Student: The target is a helix-turn-helix transcriptional regulator from Betaproteobacteria: MPPSIKPSDAQQRFASNMRRIRLAKNLTQEKVAEAADLHVNYISSVERAKRNISIRNIERIAIALDVPMSVLLMDEQEAQHTPAPLPASNPSKGP

The starting binder is this nanobody: EVQLVESGGGVVQPGRSLRLSCAASGFTISSSDMHWVRQAPGKGLEWIGNIDNEGFQYYNPSLKSLVTISRDDSTNTLYLQMNSLRAEDTAIYYCARGEEDGLRPRHAIRLLDSWGKGTLVTVSS

Co-folded model of the target and the binder:
């Protein structure tokens, strides 16, 4: 039997992260659509993983949710297992 | 070269229906975000609607009951069906290609990268 489709698909990952962050911030799909300047039906379709979303629209949604684009693409398991930062966080100065 | 050529305009009487065509070349219409926009005499651009690269259709709420957008992928042609035409529908009608899916109308218009020359529709009694 072929295995079931897993949310390792970029569309599934984005949709899951977007929904989690939106709900955590108490935002409706309509509020996100308004802030991102996108149709609410487009936002709904993205959260249902029905859309091959463009990088530009990822950026619009990231701005609307006030998060970096990388957060929307993050693997949920990987985010929970983020390694501890190195102890020497930045001993040198300057640009 | 990307080209969009509208046709089907002309003088029509009020109450009639009219179908406009937009022949596309230099790209595949079925993988693009395609829009209809009109400009009445002395007015700004008014977004009519679009059909996006995944086939979803969106319409200006003011026009939703009067217009239908469709496409024929085999002929690479976009259509605008207009019903129950009134004098206020007199305008130049443009088809245009968008760079991005899902944009709200005001911002979509500013990001349309290829426009046709327009076709004039005059609704007069």

Tutor: Every structure and every change in binding here comes from prediction, not measurement.

Student: Is the F56G+L103F+L111D variant worth synthesizing if I want tighter binding?

Tutor: No, it is predicted to bind worse, with no reliable binding pose. Glycine removes the binder's Phe56 ring, which rests against target Arg51, while its Leu103 only grazes the target and Leu111 has no stable contact. Losing the ring may matter, but the mutations cannot be separated.

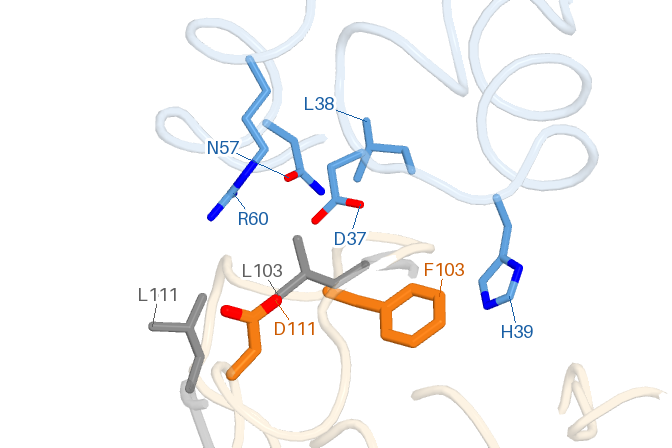
L103F and L111D are overlaid on the parent's pose with target Asp37, Leu38, His39 and Arg60, showing old side chains in gray, new ones in orange and target residues in blue. Throughout, dashed lines are the polar contacts of just the one model drawn; a bond that most other predictions lack is treated as absent in the text.

Student: Is binding lower or higher after Y58L?

Tutor: Much higher, by prediction. The binder's Tyr58 lies against target Asn41 and hydrogen-bonds to Arg51, whereas leucine nestles among His39, Asn41, Tyr42 and Arg51. Binder Tyr59 gains a backbone hydrogen bond to target His39, although binder Glu54 loses its salt bridge to Arg51. A compact hydrophobic side chain seems to fit this patch better. This becomes the parent sequence.

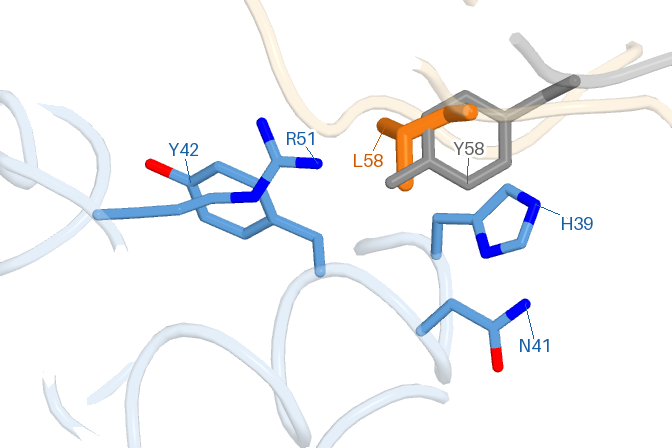
Y58L is shown with target His39, Asn41, Tyr42 and Arg51.

Student: Would H107L bind more weakly than the parent sequence, or more strongly?

Tutor: More strongly, the predictions say. Binder position 107 gives up a hydrogen bond to target Asp37 and simply packs against it, while binder Asp101 loses contact with target Tyr42. Shape may count for more here than a hydrogen bond that water could also supply. H107L is kept.

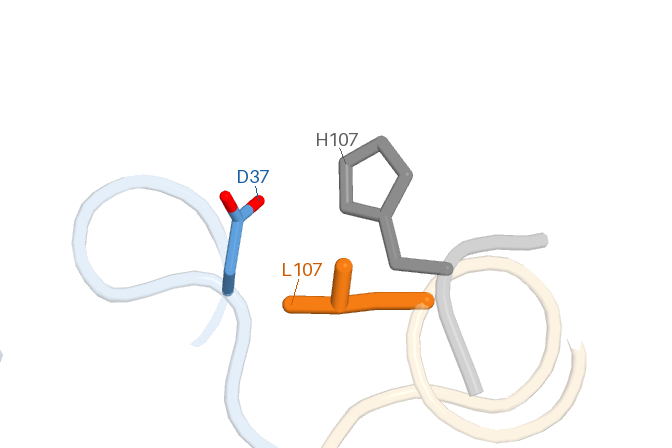
H107L is shown with target Asp37.

Student: Is F56D+G102I+R104K worth making?

Tutor: No, computed binding is far worse, and the variant finds no convincing pose. In the parent sequence, Phe56 touches target Arg51, Gly102 hydrogen-bonds backbone to backbone with target His39, and Arg104 forms a salt bridge with target Asp37. Isoleucine might crowd that close backbone approach, but any of these mutations could contribute.

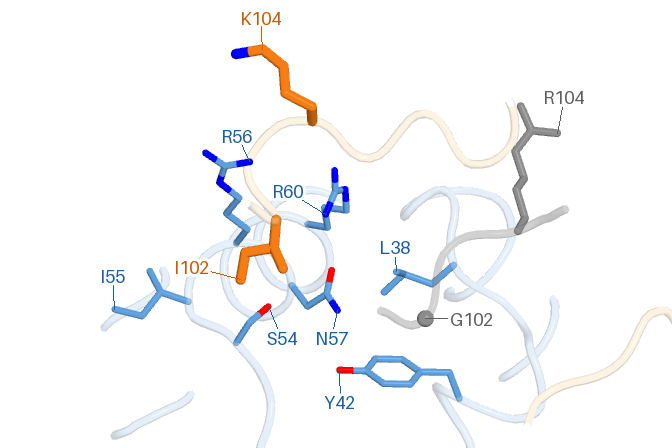
G102I and R104K are overlaid on the parent's pose with target Leu38, Tyr42, Arg56, Asn57 and Arg60.

Student: Does D52Y lower or raise binding?

Tutor: It lowers predicted binding sharply. The binder's Asp52 forms a salt bridge with target Arg51. Tyrosine lies against target His39 instead, and binder Phe56 also loses its hold on Arg51. The new contact apparently cannot replace the charge pair and the packing around it.

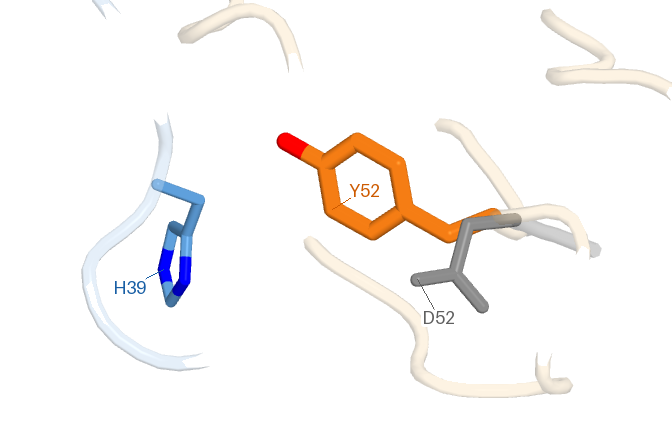
D52Y is shown with target His39, with the parent binder overlaid on the variant's pose.

Student: Would D52R be weaker or stronger?

Tutor: Far weaker in the model. The salt bridge disappears, and the arginine merely brushes target Asn52. It also puts a positive charge where target Arg51 had a negative partner. Both replacements suggest that this position needs its acid.

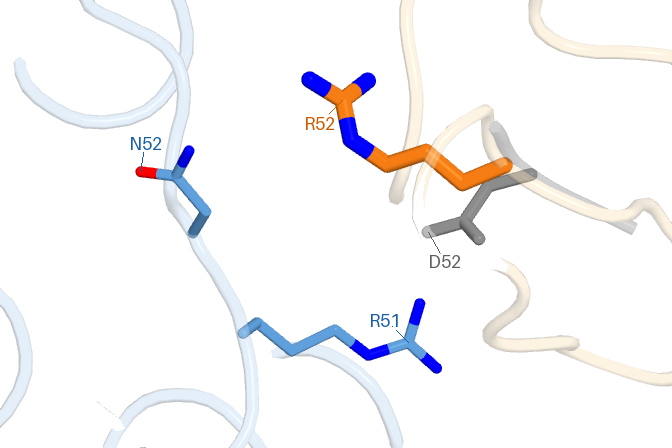
D52R is shown with target Arg51 and Asn52.

Student: Should I synthesize L103I for tighter binding?

Tutor: No, it is expected to bind worse. The binder's Leu103 lightly touches target Asp37, Leu38, His39 and Arg60, and isoleucine settles against Arg60. These contacts do not explain the loss, though branching nearer the backbone might strain the loop.

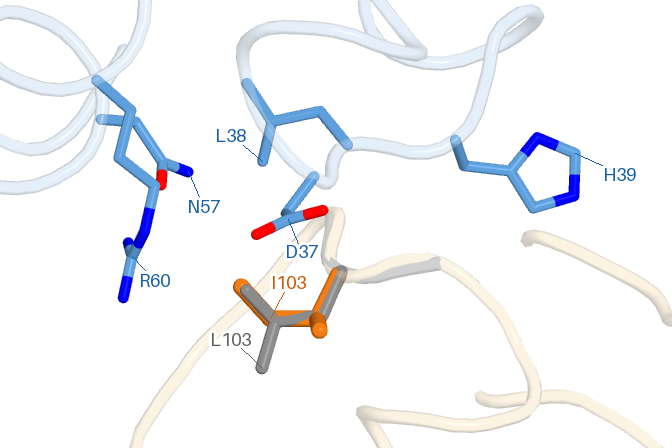
L103I is shown with target Asp37, Leu38, His39, Asn57 and Arg60.

Student: Is binding lower or higher with R104N?

Tutor: Neither; it is predicted to be essentially the same. Asparagine keeps the backbone hydrogen bond and packing with target Asp37, replaces the salt bridge with a hydrogen bond, and touches target Leu38. Binder Leu107 slips off Asp37. The positive charge looks dispensable, but the parent sequence stays unchanged.

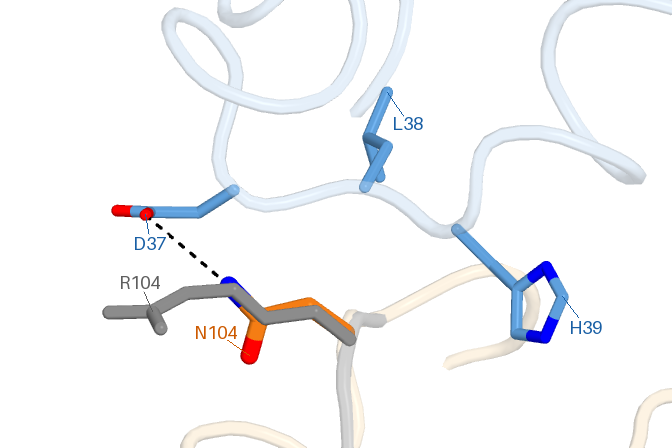
R104N is shown with target Asp37, Leu38 and His39.

Student: Would L58Q weaken or strengthen binding?

Tutor: Weaken it, according to the prediction. Glutamine still touches target His39 and hydrogen-bonds to Asn41, but lacks leucine's packing against Asn41 and Tyr42. The binder's Tyr59 loses its backbone hydrogen bond as its Glu54 regains the bridge to target Arg51. Polar contacts seem a poor trade for leucine's fit.

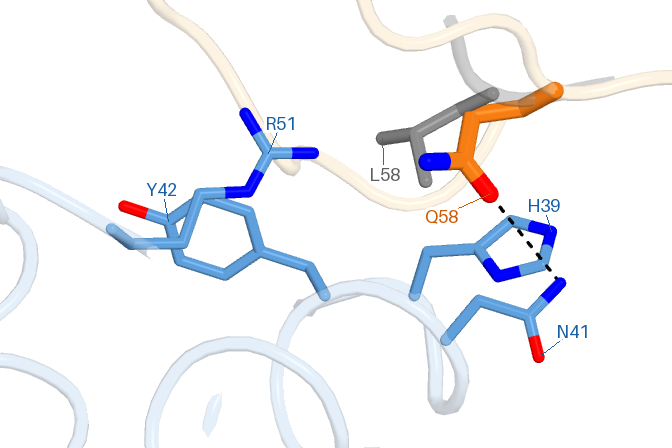
L58Q is shown with target His39, Asn41, Tyr42 and Arg51.

Student: Is L58S worth synthesizing?

Tutor: No, modelled binding is much worse. Serine holds no stable contact, probably being too short to reach the patch leucine covers. The binder also loses Tyr59's bond to target His39 and Asp101's salt bridge to target Arg51. Its Glu54 now pairs with Arg51 and its Phe56 touches target Lys50, evidently without compensating.

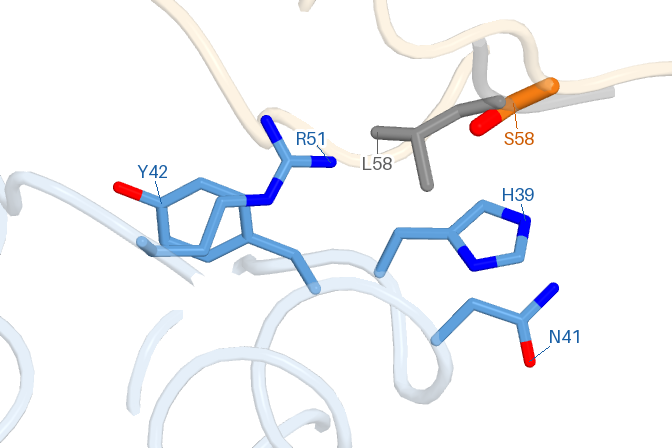
L58S is shown with target His39, Asn41, Tyr42 and Arg51.

Student: Does binding fall or rise with Q57D+L58H+D101W?

Tutor: It is predicted to fall steeply, leaving no trustworthy pose. The binder's Gln57 hardly meets the target, but Leu58 supplies packing, and Asp101 pairs with target Arg51 and makes a backbone hydrogen bond to Asn57. Tryptophan cannot keep that charge pair, although the blame may be shared.

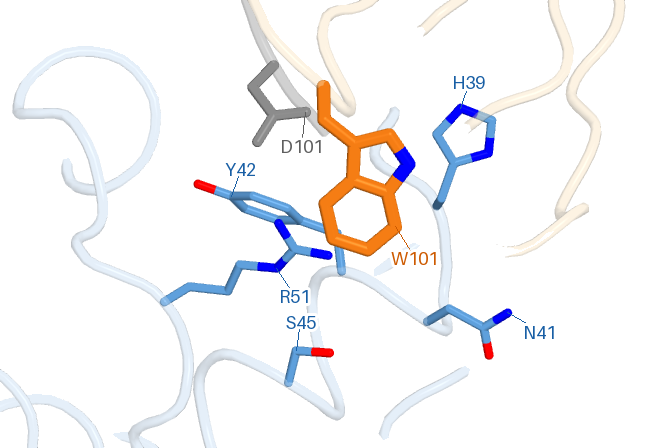
D101W is shown with target His39, Asn41, Tyr42, Ser45 and Arg51.

Student: Would S30W+E54M+Y59R be weaker or stronger than the parent sequence?

Tutor: Weaker, as computed. Binder position 30 has no lasting contact either way. Met54 leans on target Asn52 where glutamate hydrogen-bonds to its backbone, and Arg59 only skims target His39, without Tyr59's backbone bond. Those lost bonds may outweigh added packing against target Lys50 and Tyr42.

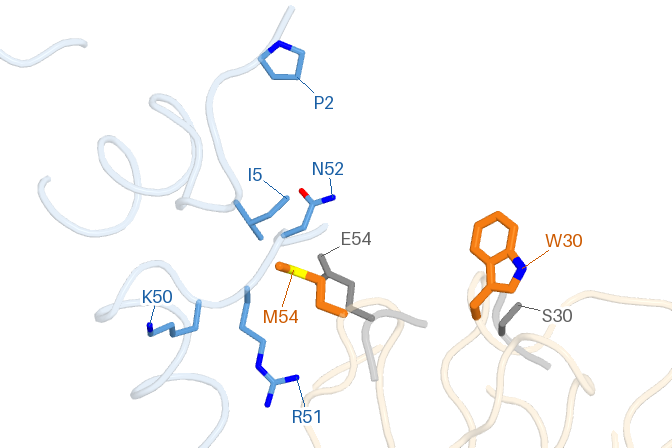
E54M and S30W are shown with target Pro2, Ile5, Lys50, Arg51 and Asn52.

Student: Is D33Y+E99G+R104S worth making for tighter binding?

Tutor: Yes, likely so, since predicted binding improves. Binder Ser104 keeps the backbone bond and packing with target Asp37, swaps the salt bridge for a hydrogen bond, and touches target Leu38. Yet asparagine does likewise without a gain, and binder positions 33 and 99 have no stable contact before or after. The contacts leave the improvement unexplained, and all three mutations enter the parent sequence together.

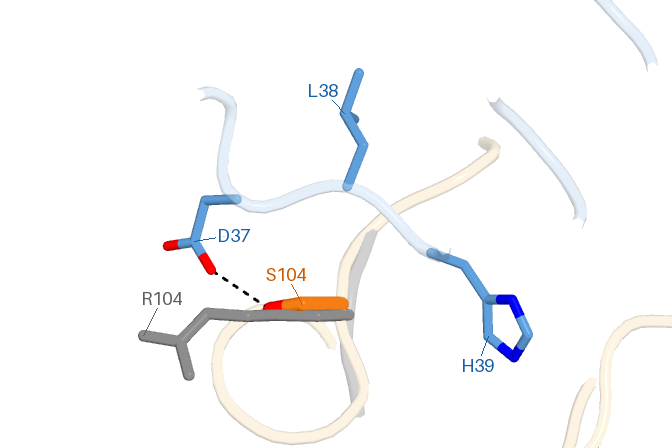
R104S is shown with target Asp37, Leu38 and His39.

Student: Is binding lower or higher after D52G+F56L+L58I?

Tutor: Lower, in the prediction. Binder Gly52 loses the salt bridge to target Arg51, although Leu56 still lies against that arginine. Binder Ile58 keeps target His39 and Tyr42 but trades Asn41 for Arg51. The binder's Asp101 and Pro105 add packing on Tyr42 and His39, respectively. The missing acid is a plausible cause, though not isolated here.

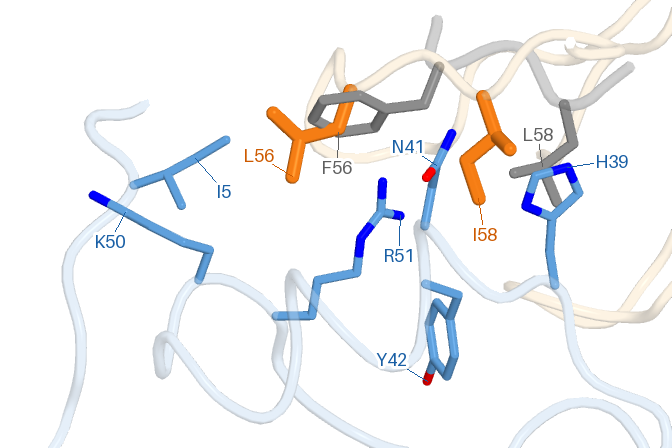
L58I and F56L are shown with target His39, Asn41, Tyr42, Lys50 and Arg51.

Student: Would D101P bind more weakly or more strongly?

Tutor: It is expected to bind more weakly. Proline preserves the backbone hydrogen bond to target Asn57 but loses the salt bridge to Arg51. That suggests the aspartate's charge matters, though proline's rigidity could also contribute.

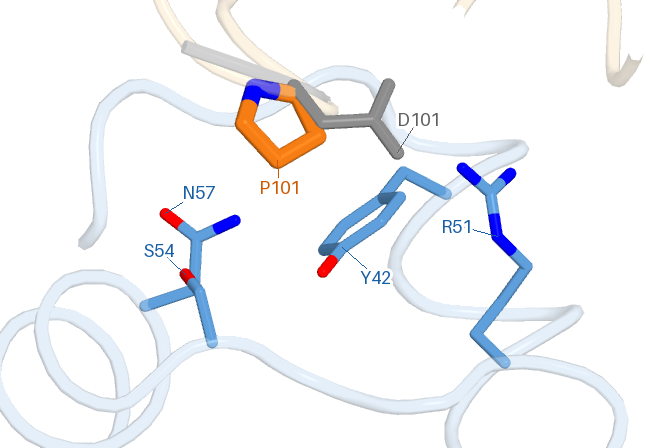
D101P is shown with target Tyr42, Arg51, Ser54 and Asn57.

Student: Does G102L merit synthesis?

Tutor: No, predicted binding is far worse, with no dependable pose. The binder's Gly102 pairs its backbone with that of target His39. A leucine side chain probably obstructs that approach or disfavors the loop shape glycine allows.

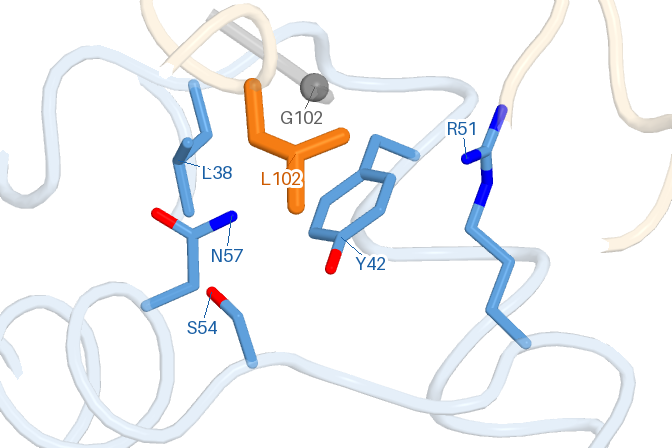
G102L is shown with target Leu38, Tyr42, Arg51, Ser54 and Asn57.

Student: Does S31D+L58Y+L107E lower or raise binding?

Tutor: It lowers computed binding greatly. Binder Glu107 replaces leucine's packing with a negative charge beside target Asp37, which likely repels it. Binder Tyr58 touches target His39, Asn41 and Tyr42 and hydrogen-bonds to Arg51, yet reverses a favorable mutation. Binder position 31 still has no stable contact. The binder's Glu54 bridges to Arg51 and its Asp101 meets Tyr42, but these gains do not rescue the combination.

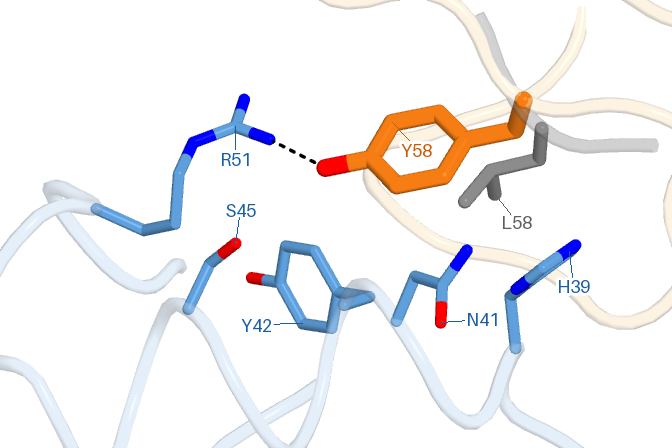
L58Y is shown with target His39, Asn41, Tyr42, Ser45 and Arg51.

Student: Would G102F be weaker or stronger?

Tutor: Much weaker, by prediction. No credible pose emerges to preserve glycine's backbone bond to target His39. As with leucine, there seems to be no room for bulk here.

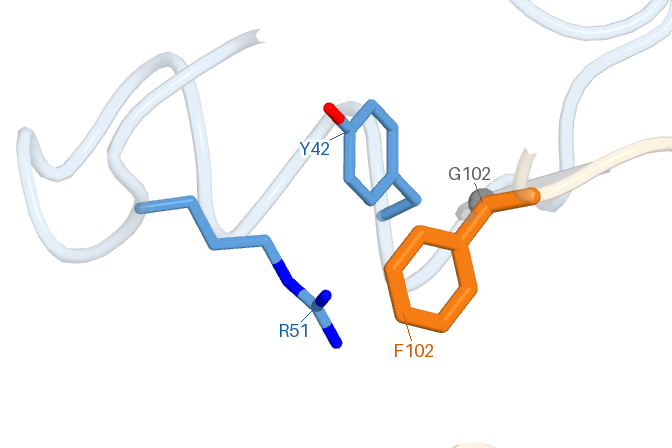
G102F is shown with target Tyr42 and Arg51.

Student: Which variant ranks highest overall?

Tutor: The one carrying D33Y+Y58L+E99G+R104S+H107L, which has a confidently modelled interface and is predicted to bind far better than the start: EVQLVESGGGVVQPGRSLRLSCAASGFTISSSYMHWVRQAPGKGLEWIGNIDNEGFQLYNPSLKSLVTISRDDSTNTLYLQMNSLRAEDTAIYYCARGGEDGLSPRLAIRLLDSWGKGTLVTVSS

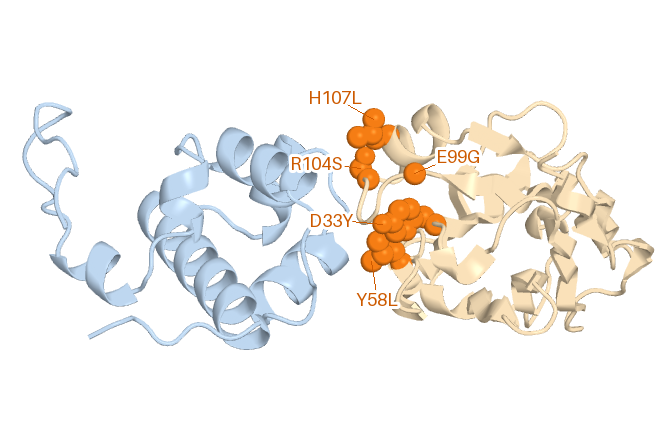
The whole complex shows the target in pale blue and the binder in pale orange, with side chains that differ from the start as orange spheres.

Student: What does this target want from a binder?

Tutor: The predictions favor acids facing its arginines. Binder Asp52 and Asp101 pair with target Arg51, with the binder's Phe56 packed alongside. Binder Glu100 pairs with target Arg56 and Arg60, although no variant tests it.

They also favor a close fit along target Asp37 to Tyr42. Leucine is the best residue tried at binder position 58, covering target His39, Asn41 and Tyr42. His39 also receives packing from the binder's Trp47 and backbone hydrogen bonds from its Tyr59 and Gly102. Beside target Asp37, a small polar residue suffices at binder position 104, and leucine suits 107.

For better predicted binding, avoid adding bulk at binder position 102, removing the acids at 52 or 101, or placing polar residues at 58 or isoleucine at 103. A negative charge next to target Asp37 is probably best avoided too.